Biochemist: How does a small protein grip a site where exposed leucines and tyrosines lie among charged side chains and backbone groups that water already satisfies? The target is a DUF930 domain-containing protein from Hyphomicrobiales.

Its sequence is: MLKLSPETRLEQRCDARAMGAVGREHKGYKPDEFVAYAFADPVIRGSQIKAPGGAIRSGGKWYRLSYVCETSPDGLDVKSFAYQLGTEVPRSEWDEHYLVPR

The starting minibinder, 78 residues long, is: MLSVELGGYRFFLEVEGDGTVILRFLPSSESPSDSSSMQEIVFDDNVDRQIEAIPDKKLRRRIRFAFSYLYQEYLRRQ

Predicted structure:
């Protein structure tokens, strides 16, 4: 078991859920990266994280994504998850938001 | 060892044998062979205190971004 804090586990579990949900629910998407910090900082309160400014990579393109996610107190089990997949981020904006193509 | 360059810094993710997860970083203009100049954040229970001690808000965000990016890459390679 890696020695990550519960908050780090919470964020990583919720980010993984976002990629899984998009892949299951949006034909043609195969997400391979998600970053919650791209456009705004997420807010963590207890076992809930709100990520209003995230970005998700699929097929060599980045898309805006916001989510709200709650886990168990240890950060291991997702109790609730909701997201909104947004528009493609124009390539000209990637450097400003640290979005890498790979 | 996984690395990424973001915003003028190079970041390295290190997972130690005991499960400790560390993000090391330095300005891209400096040599990683001089490891004494590297800064580090240990992603343990004190991670927020360590990151908030860095006065540069943009660097704090880059640290969070770099960890998330490299940790996802680490998981893919398991």
């Amino acid at each position: 078991m890696l020695k990550l804090s519960p908050e780090t586990r919470l964020e990583q579990r919720c980010d993984a859920r976002a990629m899984g949900a998009v892949g299951r629910e949006h034909k043609g998407y195969k997400p391979d990266e998600f970053v919650a910090y791209a456009f705004a900082d997420p807010v963590i309160r207890g076992s809930q994280i709100k990520a209003p400014g995230g970005a998700i990579r699929s097929g060599g393109k980045w898309y805006r994504l916001s989510y709200v996610c709650e886990t168990s107190p240890d950060g291991l089990d997702v109790k609730s998850f909701a997201y909104q997949l947004g528009t493609e981020v124009p390539r000209s904006e990637w450097d400003e938001h640290y979005l890498v193509p790979r | 060892m996984l690395s990424v360059e973001l915003g003028g810094y190079r970041f390295f993710l290190e997972v130690e044998g005991d499960g400790t997860v560390i993000l090391r970083f330095l300005p891209s203009s400096e040599s990683p062979s001089d490891s004494s100049s590297m800064q580090e954040i240990v992603f343990d229970d004190n991670v927020d205190r360590q990151i908030e001690a860095i006065p540069d808000k943009k660097l704090r965000r880059r640290i969070r971004f770099a960890f998330s990016y490299l940790y996802q890459e680490y998981l893919r390679r398991q």

Structural biologist: It has to cover greasy surface while replacing the hydrogen bonds of the water it displaces. All the structures and binding effects we discuss are computed, not measured.

Biochemist: In the binder, does mutating aspartate 18 to lysine, valine 21 to leucine and aspartate 44 to proline bring stronger binding than our baseline, the starting design?

Structural biologist: Loop residues Asp18 and Asp44 respectively form a salt bridge with target Lys3 and graze it, while Val21, on strand 3, meets target Leu2 and Leu4. No, predicted binding roughly matches the baseline, which stays. Pro44 rests against target Lys3, Leu4 and Ser5, perhaps offsetting the lost salt bridge.

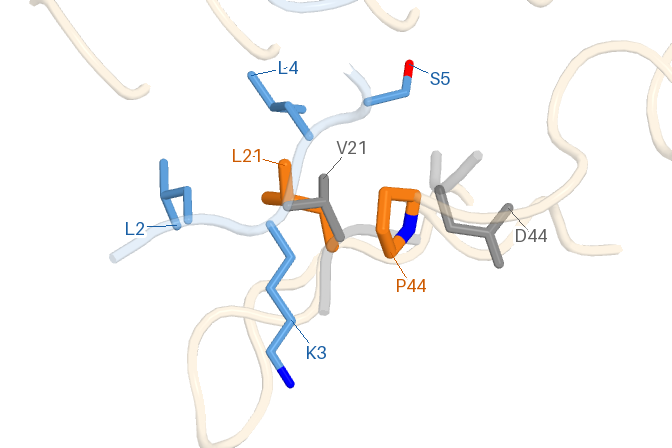
Valine 21 to leucine and aspartate 44 to proline, old side chains gray and new orange, with target Leu2 through Ser5 in blue. These views use one predicted model apiece and draw its polar contacts as dashes; the discussion ignores those that don't recur across predictions.

Biochemist: What is the expected effect of valine 47 to leucine?

Structural biologist: Val47, on helix 1, skims target Ser5 and Thr8. Essentially no effect is expected, so valine stays. Leucine still hardly reaches Thr8.

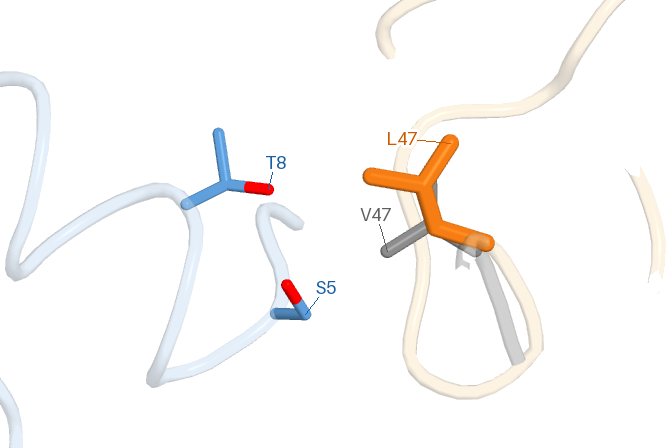
Valine 47 to leucine, beside target Ser5 and Thr8.

Biochemist: Does valine 21 to tryptophan weaken or strengthen binding?

Structural biologist: Val21 lies against target Leu2 and Leu4. The mutation strengthens predicted binding and joins the baseline. Trp21 keeps Leu4, while binder Tyr69 and Gln72 gain hydrogen bonds to target Arg57 and Asp15, respectively. The larger ring may help by reseating the binder.

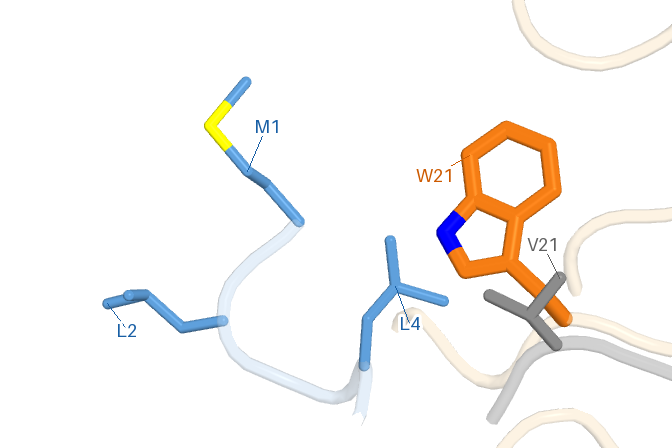
Valine 21 to tryptophan, with target Met1, Leu2 and Leu4.

Biochemist: Is binding better after arginine 62 to leucine and tyrosine 71 to arginine, or not?

Structural biologist: On helix 2, Arg62 touches target Tyr98, and Tyr71 covers target Leu4 and Gln12. It is predicted to be far worse, and neither is kept. No reliable bound arrangement emerges, so a penalty for placing charge beside Leu4 is only a guess.

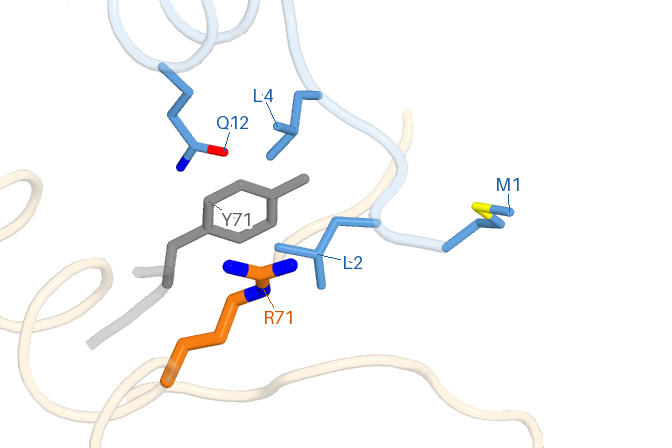
Tyrosine 71 to arginine, with target Met1, Leu2, Leu4 and Gln12.

Biochemist: How does a design with arginine 64 to methionine and glutamate 73 to proline compare in affinity?

Structural biologist: Arg64 leans on target Tyr37, and Glu73 makes a backbone hydrogen bond to target Glu33, despite their like charges. Predicted affinity falls far short of the baseline, which stands. The new contacts are uncertain. Proline lacks an amide hydrogen and may disrupt helix 2, but either mutation could be responsible.

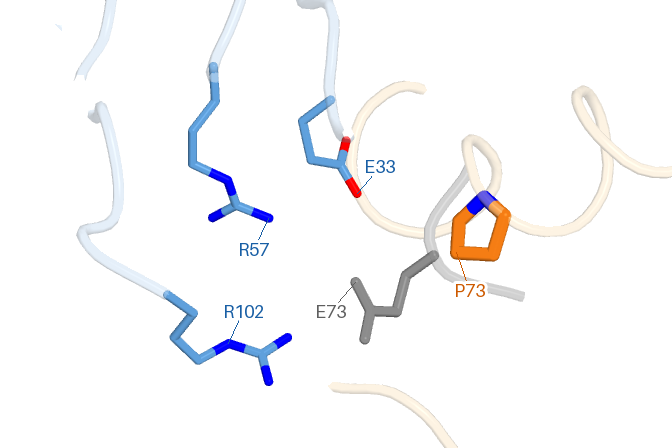
Glutamate 73 to proline, laid onto the baseline's pose near target Glu33, Arg57 and Arg102.

Biochemist: Following arginine 62 to methionine, how does the binder compare?

Structural biologist: Arg62 rests on target Tyr98. The design is predicted to bind better and becomes the baseline. Met62 retains that contact, and binder Phe65 picks up target Ala38 and Leu99. A flexible, uncharged chain probably suits the tyrosine ring.

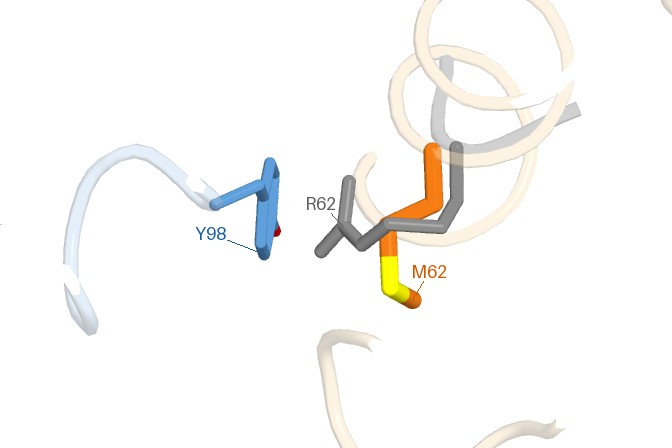
Arginine 62 to methionine, beside target Tyr98.

Biochemist: Do leucine 6 to phenylalanine and arginine 64 to methionine bring stronger binding?

Structural biologist: Leu6, on strand 1, contacts target Tyr98, and Arg64 contacts target Tyr37. No, computed binding weakens sharply, and both are dropped. There is no trustworthy complex to inspect. Met64 appears in both this loss and an earlier one, which casts suspicion on it without isolating it.

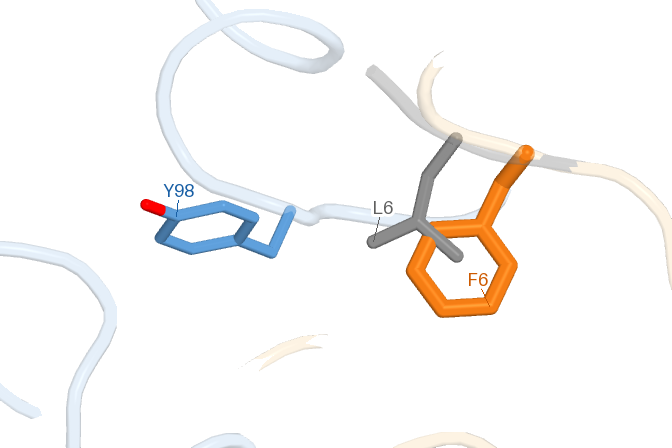
Leucine 6 to phenylalanine, beside target Tyr98.

Biochemist: What should I expect from methionine 62 to tryptophan with arginine 76 to histidine?

Structural biologist: Met62 touches target Tyr98. Further along helix 2, Arg76 bonds to the backbone of target Asp32 and pairs with Glu33. Expect greatly diminished binding, so the baseline holds. Trp62 adds a hydrogen bond to Tyr98, and His76 keeps the backbone bond but loses the salt bridge, plausibly the main cost.

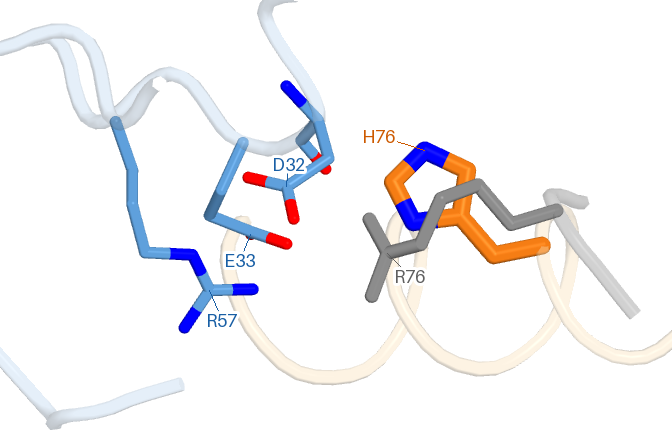
Arginine 76 to histidine, with target Asp32, Glu33 and Arg57.

Biochemist: Do glycine 7 to methionine, phenylalanine 43 to valine and lysine 58 to tyrosine weaken or strengthen binding?

Structural biologist: Gly7, in a loop, and Lys58, on helix 2, brush target Tyr98, while loop residue Phe43 grazes target Leu4, Thr8 and their neighbors. Together they greatly weaken predicted binding and are discarded. Met7 gains packing against Tyr98, but hydrogen bonds to target Arg57 and Gln12 vanish elsewhere. The local contacts don't explain so large a loss.

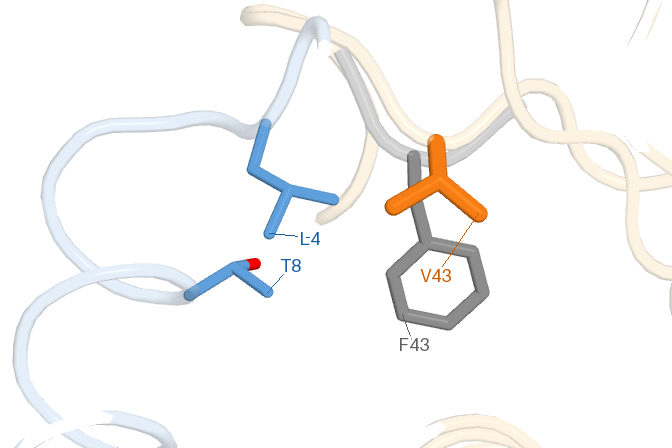
Phenylalanine 43 to valine, near target Leu4 and Thr8.

Biochemist: Is binding better after glutamine 72 to asparagine?

Structural biologist: From helix 2, Gln72 touches target Met19 and hydrogen-bonds to Gln12, Asp15 and the Phe34 backbone. No, it is modelled as far worse, so glutamine stays. Asn72 bonds instead to target Glu33 and the Asp32 backbone. Being one carbon shorter, it apparently cannot reach the former partners.

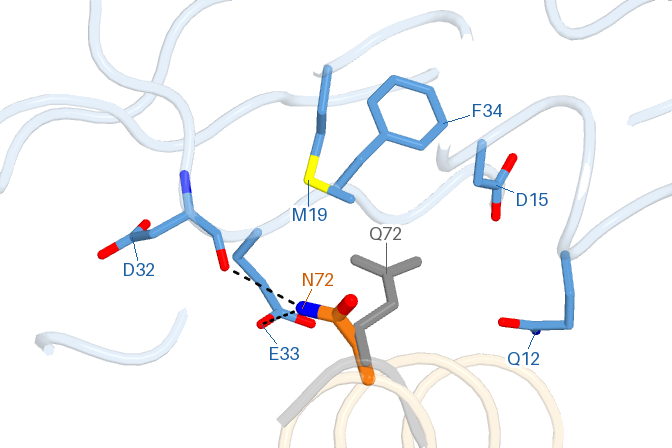
Glutamine 72 to asparagine, among target Gln12, Asp15, Met19 and Asp32 through Phe34.

Biochemist: How does affinity compare with methionine 62 to leucine, phenylalanine 65 to arginine and tyrosine 71 to leucine?

Structural biologist: Phe65, on helix 2, spans target Val35, Tyr37, Ala38, Tyr98 and Leu99. Met62 shares Tyr98, and Tyr71 covers target Leu4 and Gln12. Predicted affinity falls far below the baseline, so none carries forward. Both leucines keep their predecessors' partners, but Arg65 holds only the tyrosines, bonding to the Tyr37 backbone. Its charge may suit this nonpolar patch poorly.

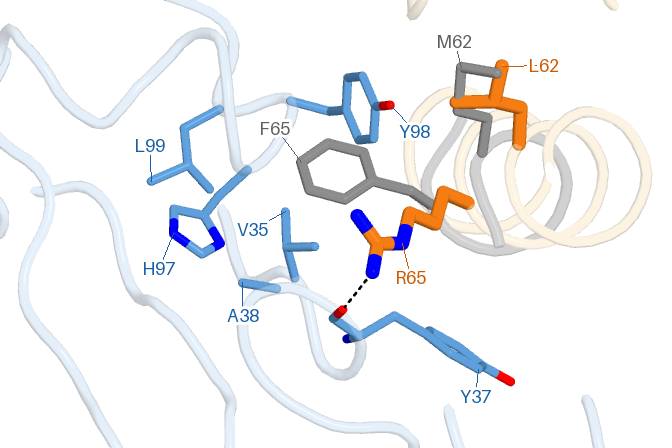
Phenylalanine 65 to arginine and methionine 62 to leucine, with target Val35, Tyr37, Tyr98 and Leu99.

Biochemist: Following aspartate 48 to asparagine and phenylalanine 65 to asparagine, how does the binder fare?

Structural biologist: Asp48, on helix 1, sits near the like charge of target Glu7, and Phe65 covers that nonpolar patch. The design is predicted to bind far better and becomes the baseline. Asn48 hydrogen-bonds to Glu7, Asn65 keeps only target Val35, and binder Arg61 now reaches target Tyr98. Relieving repulsion is an attractive explanation, though the two mutations' contributions cannot be separated.

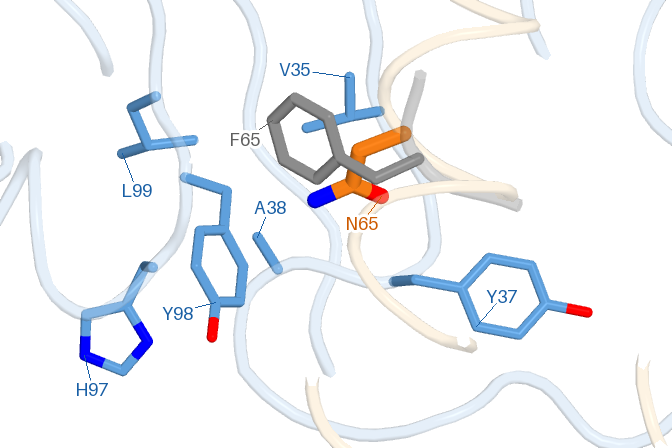
Phenylalanine 65 to asparagine, with target Val35, Tyr37, Tyr98 and Leu99.

Biochemist: Does tyrosine 71 to isoleucine bring stronger binding?

Structural biologist: Tyr71 now contacts target Met1, Leu4 and Gln12. No, predicted binding weakens, and tyrosine stays. Ile71 retains only Gln12, and binder Phe67 loses Leu4 and Gln12, suggesting that the broad ring supports packing around it.

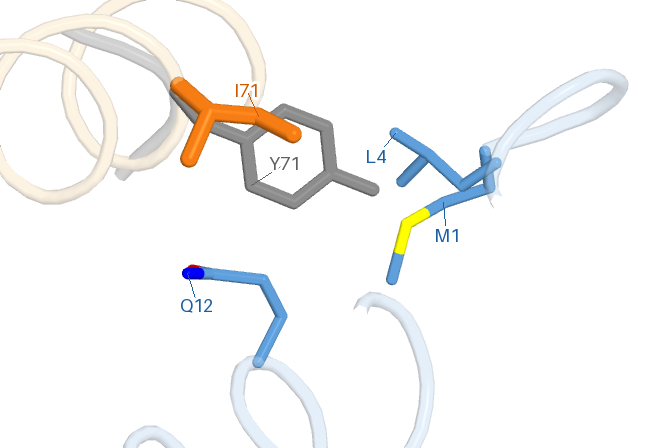
Tyrosine 71 to isoleucine, with target Met1, Leu4 and Gln12.

Biochemist: What effect is expected from phenylalanine 43 to asparagine and glutamine 72 to tyrosine?

Structural biologist: Phe43 skims the target's amino-terminal stretch, while Gln72 bonds to target Gln12 and the Phe34 backbone. Binding is expected to diminish greatly, so neither is kept. Tyr72 lies against target Met19 and Glu33 without those bonds, and Asn43 only grazes target Lys3. Losing the amide's bonds or the ring at 43 could each matter.

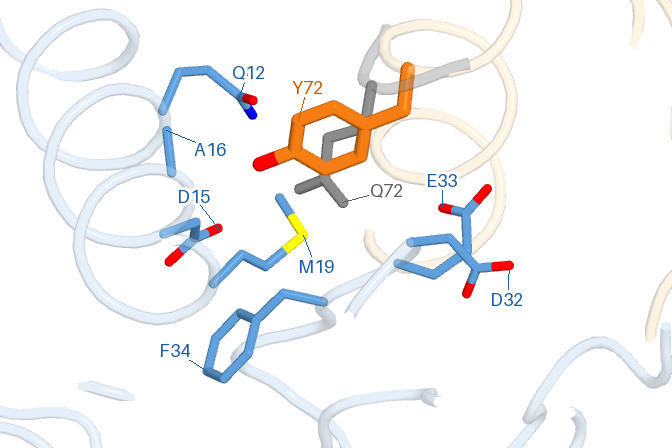
Glutamine 72 to tyrosine, among target Gln12, Met19, Glu33 and Phe34.

Biochemist: Do tryptophan 21 to valine, arginine 61 to tyrosine and glutamine 72 to asparagine weaken or strengthen binding?

Structural biologist: Trp21 touches target Leu4, and Gln72 holds the bonds just described. Arg61, on helix 2, contacts target Tyr37 and Tyr98 and pairs with Asp41. The combination strengthens predicted binding and becomes the baseline. Tyr61 packs against all three partners and hydrogen-bonds to Asp41, Val21 regains target Leu2, and Asn72 again bonds to target Asp32 and Glu33. Binder Gly19 and Asn65 gain bonds to the target's backbone. Earlier single mutations favor tryptophan at 21 and glutamine at 72, so Tyr61 may outweigh two costs, or the altered surroundings may change those preferences.

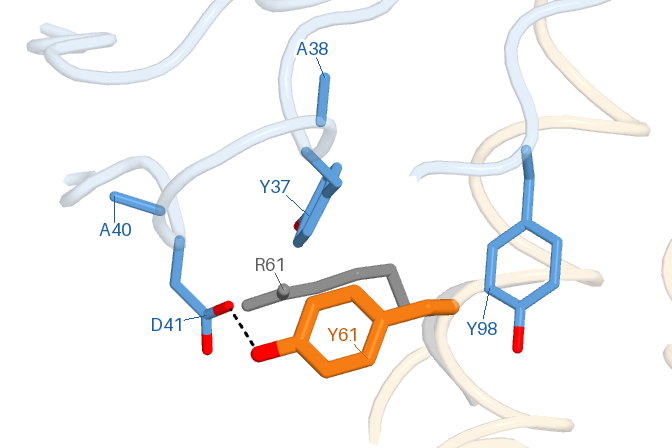
Arginine 61 to tyrosine, with target Tyr37, Asp41 and Tyr98.

Biochemist: Is binding better after threonine 20 to isoleucine, or not?

Structural biologist: Thr20, on strand 3, hardly meets target Lys3. Predicted binding is about unchanged, and threonine stays. Ile20 is just as peripheral, probably explaining the indifference.

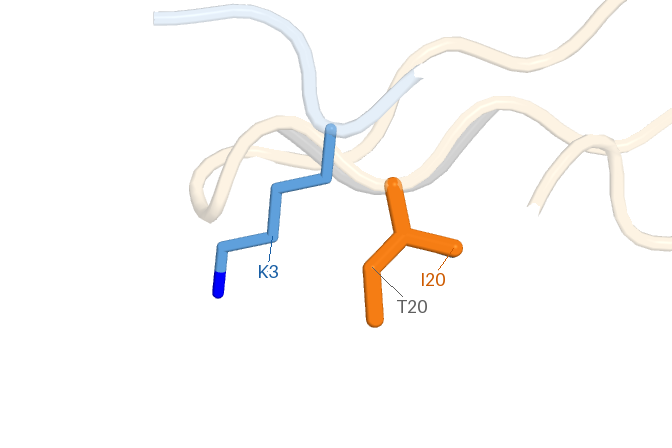
Threonine 20 to isoleucine, near target Lys3.

Biochemist: Which design is best overall?

Structural biologist: The one that differs from the start by Asn48, Tyr61, Met62, Asn65 and Asn72. It is predicted to bind far better than the starting design, with a confidently modelled interface.

Its sequence is: MLSVELGGYRFFLEVEGDGTVILRFLPSSESPSDSSSMQEIVFDDNVNRQIEAIPDKKLRYMIRNAFSYLYNEYLRRQ

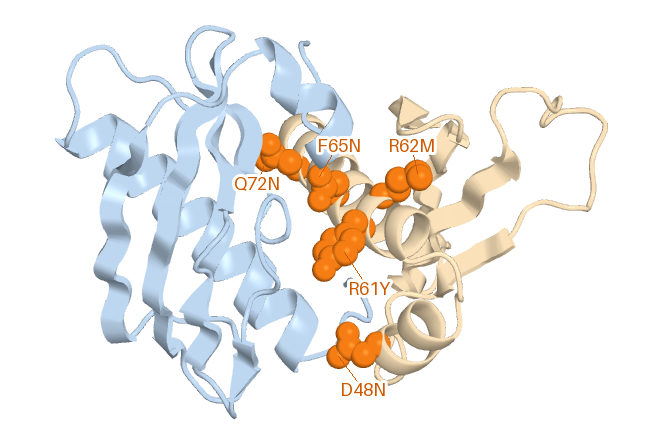
The final complex, target pale blue and binder pale orange, with side chains that differ from the start as orange spheres.

Biochemist: So what does this target want from a binder?

Structural biologist: The predictions favor an interface carried mainly by helix 2. Around target Tyr37 and Tyr98, they favor aromatic Tyr61, flexible Met62 and the long chain of Arg64, with a small amide at 65 bonding to the target's backbone. Binder Phe67 covers target Thr8 and Gln12, and binder Tyr69 covers target Val35 and Val100, though neither is varied. Target Leu2 and Leu4 suit an aromatic ring at 71 and a hydrophobic residue at 21. The polar edges suit a neutral amide at 48 beside target Glu7, arginine at 76 facing target Glu33, and an amide at 72 whose best length may depend on its surroundings.

The predictions disfavor isoleucine at 71 and, in the setting where it appears alone, shortening glutamine 72. Proline in helix 2, arginine at 65 or 71, and removing Arg64 or Arg76 also look best avoided. Those warnings, like the preferences at 48, 61 and 65, rest on combined mutations and remain inferences.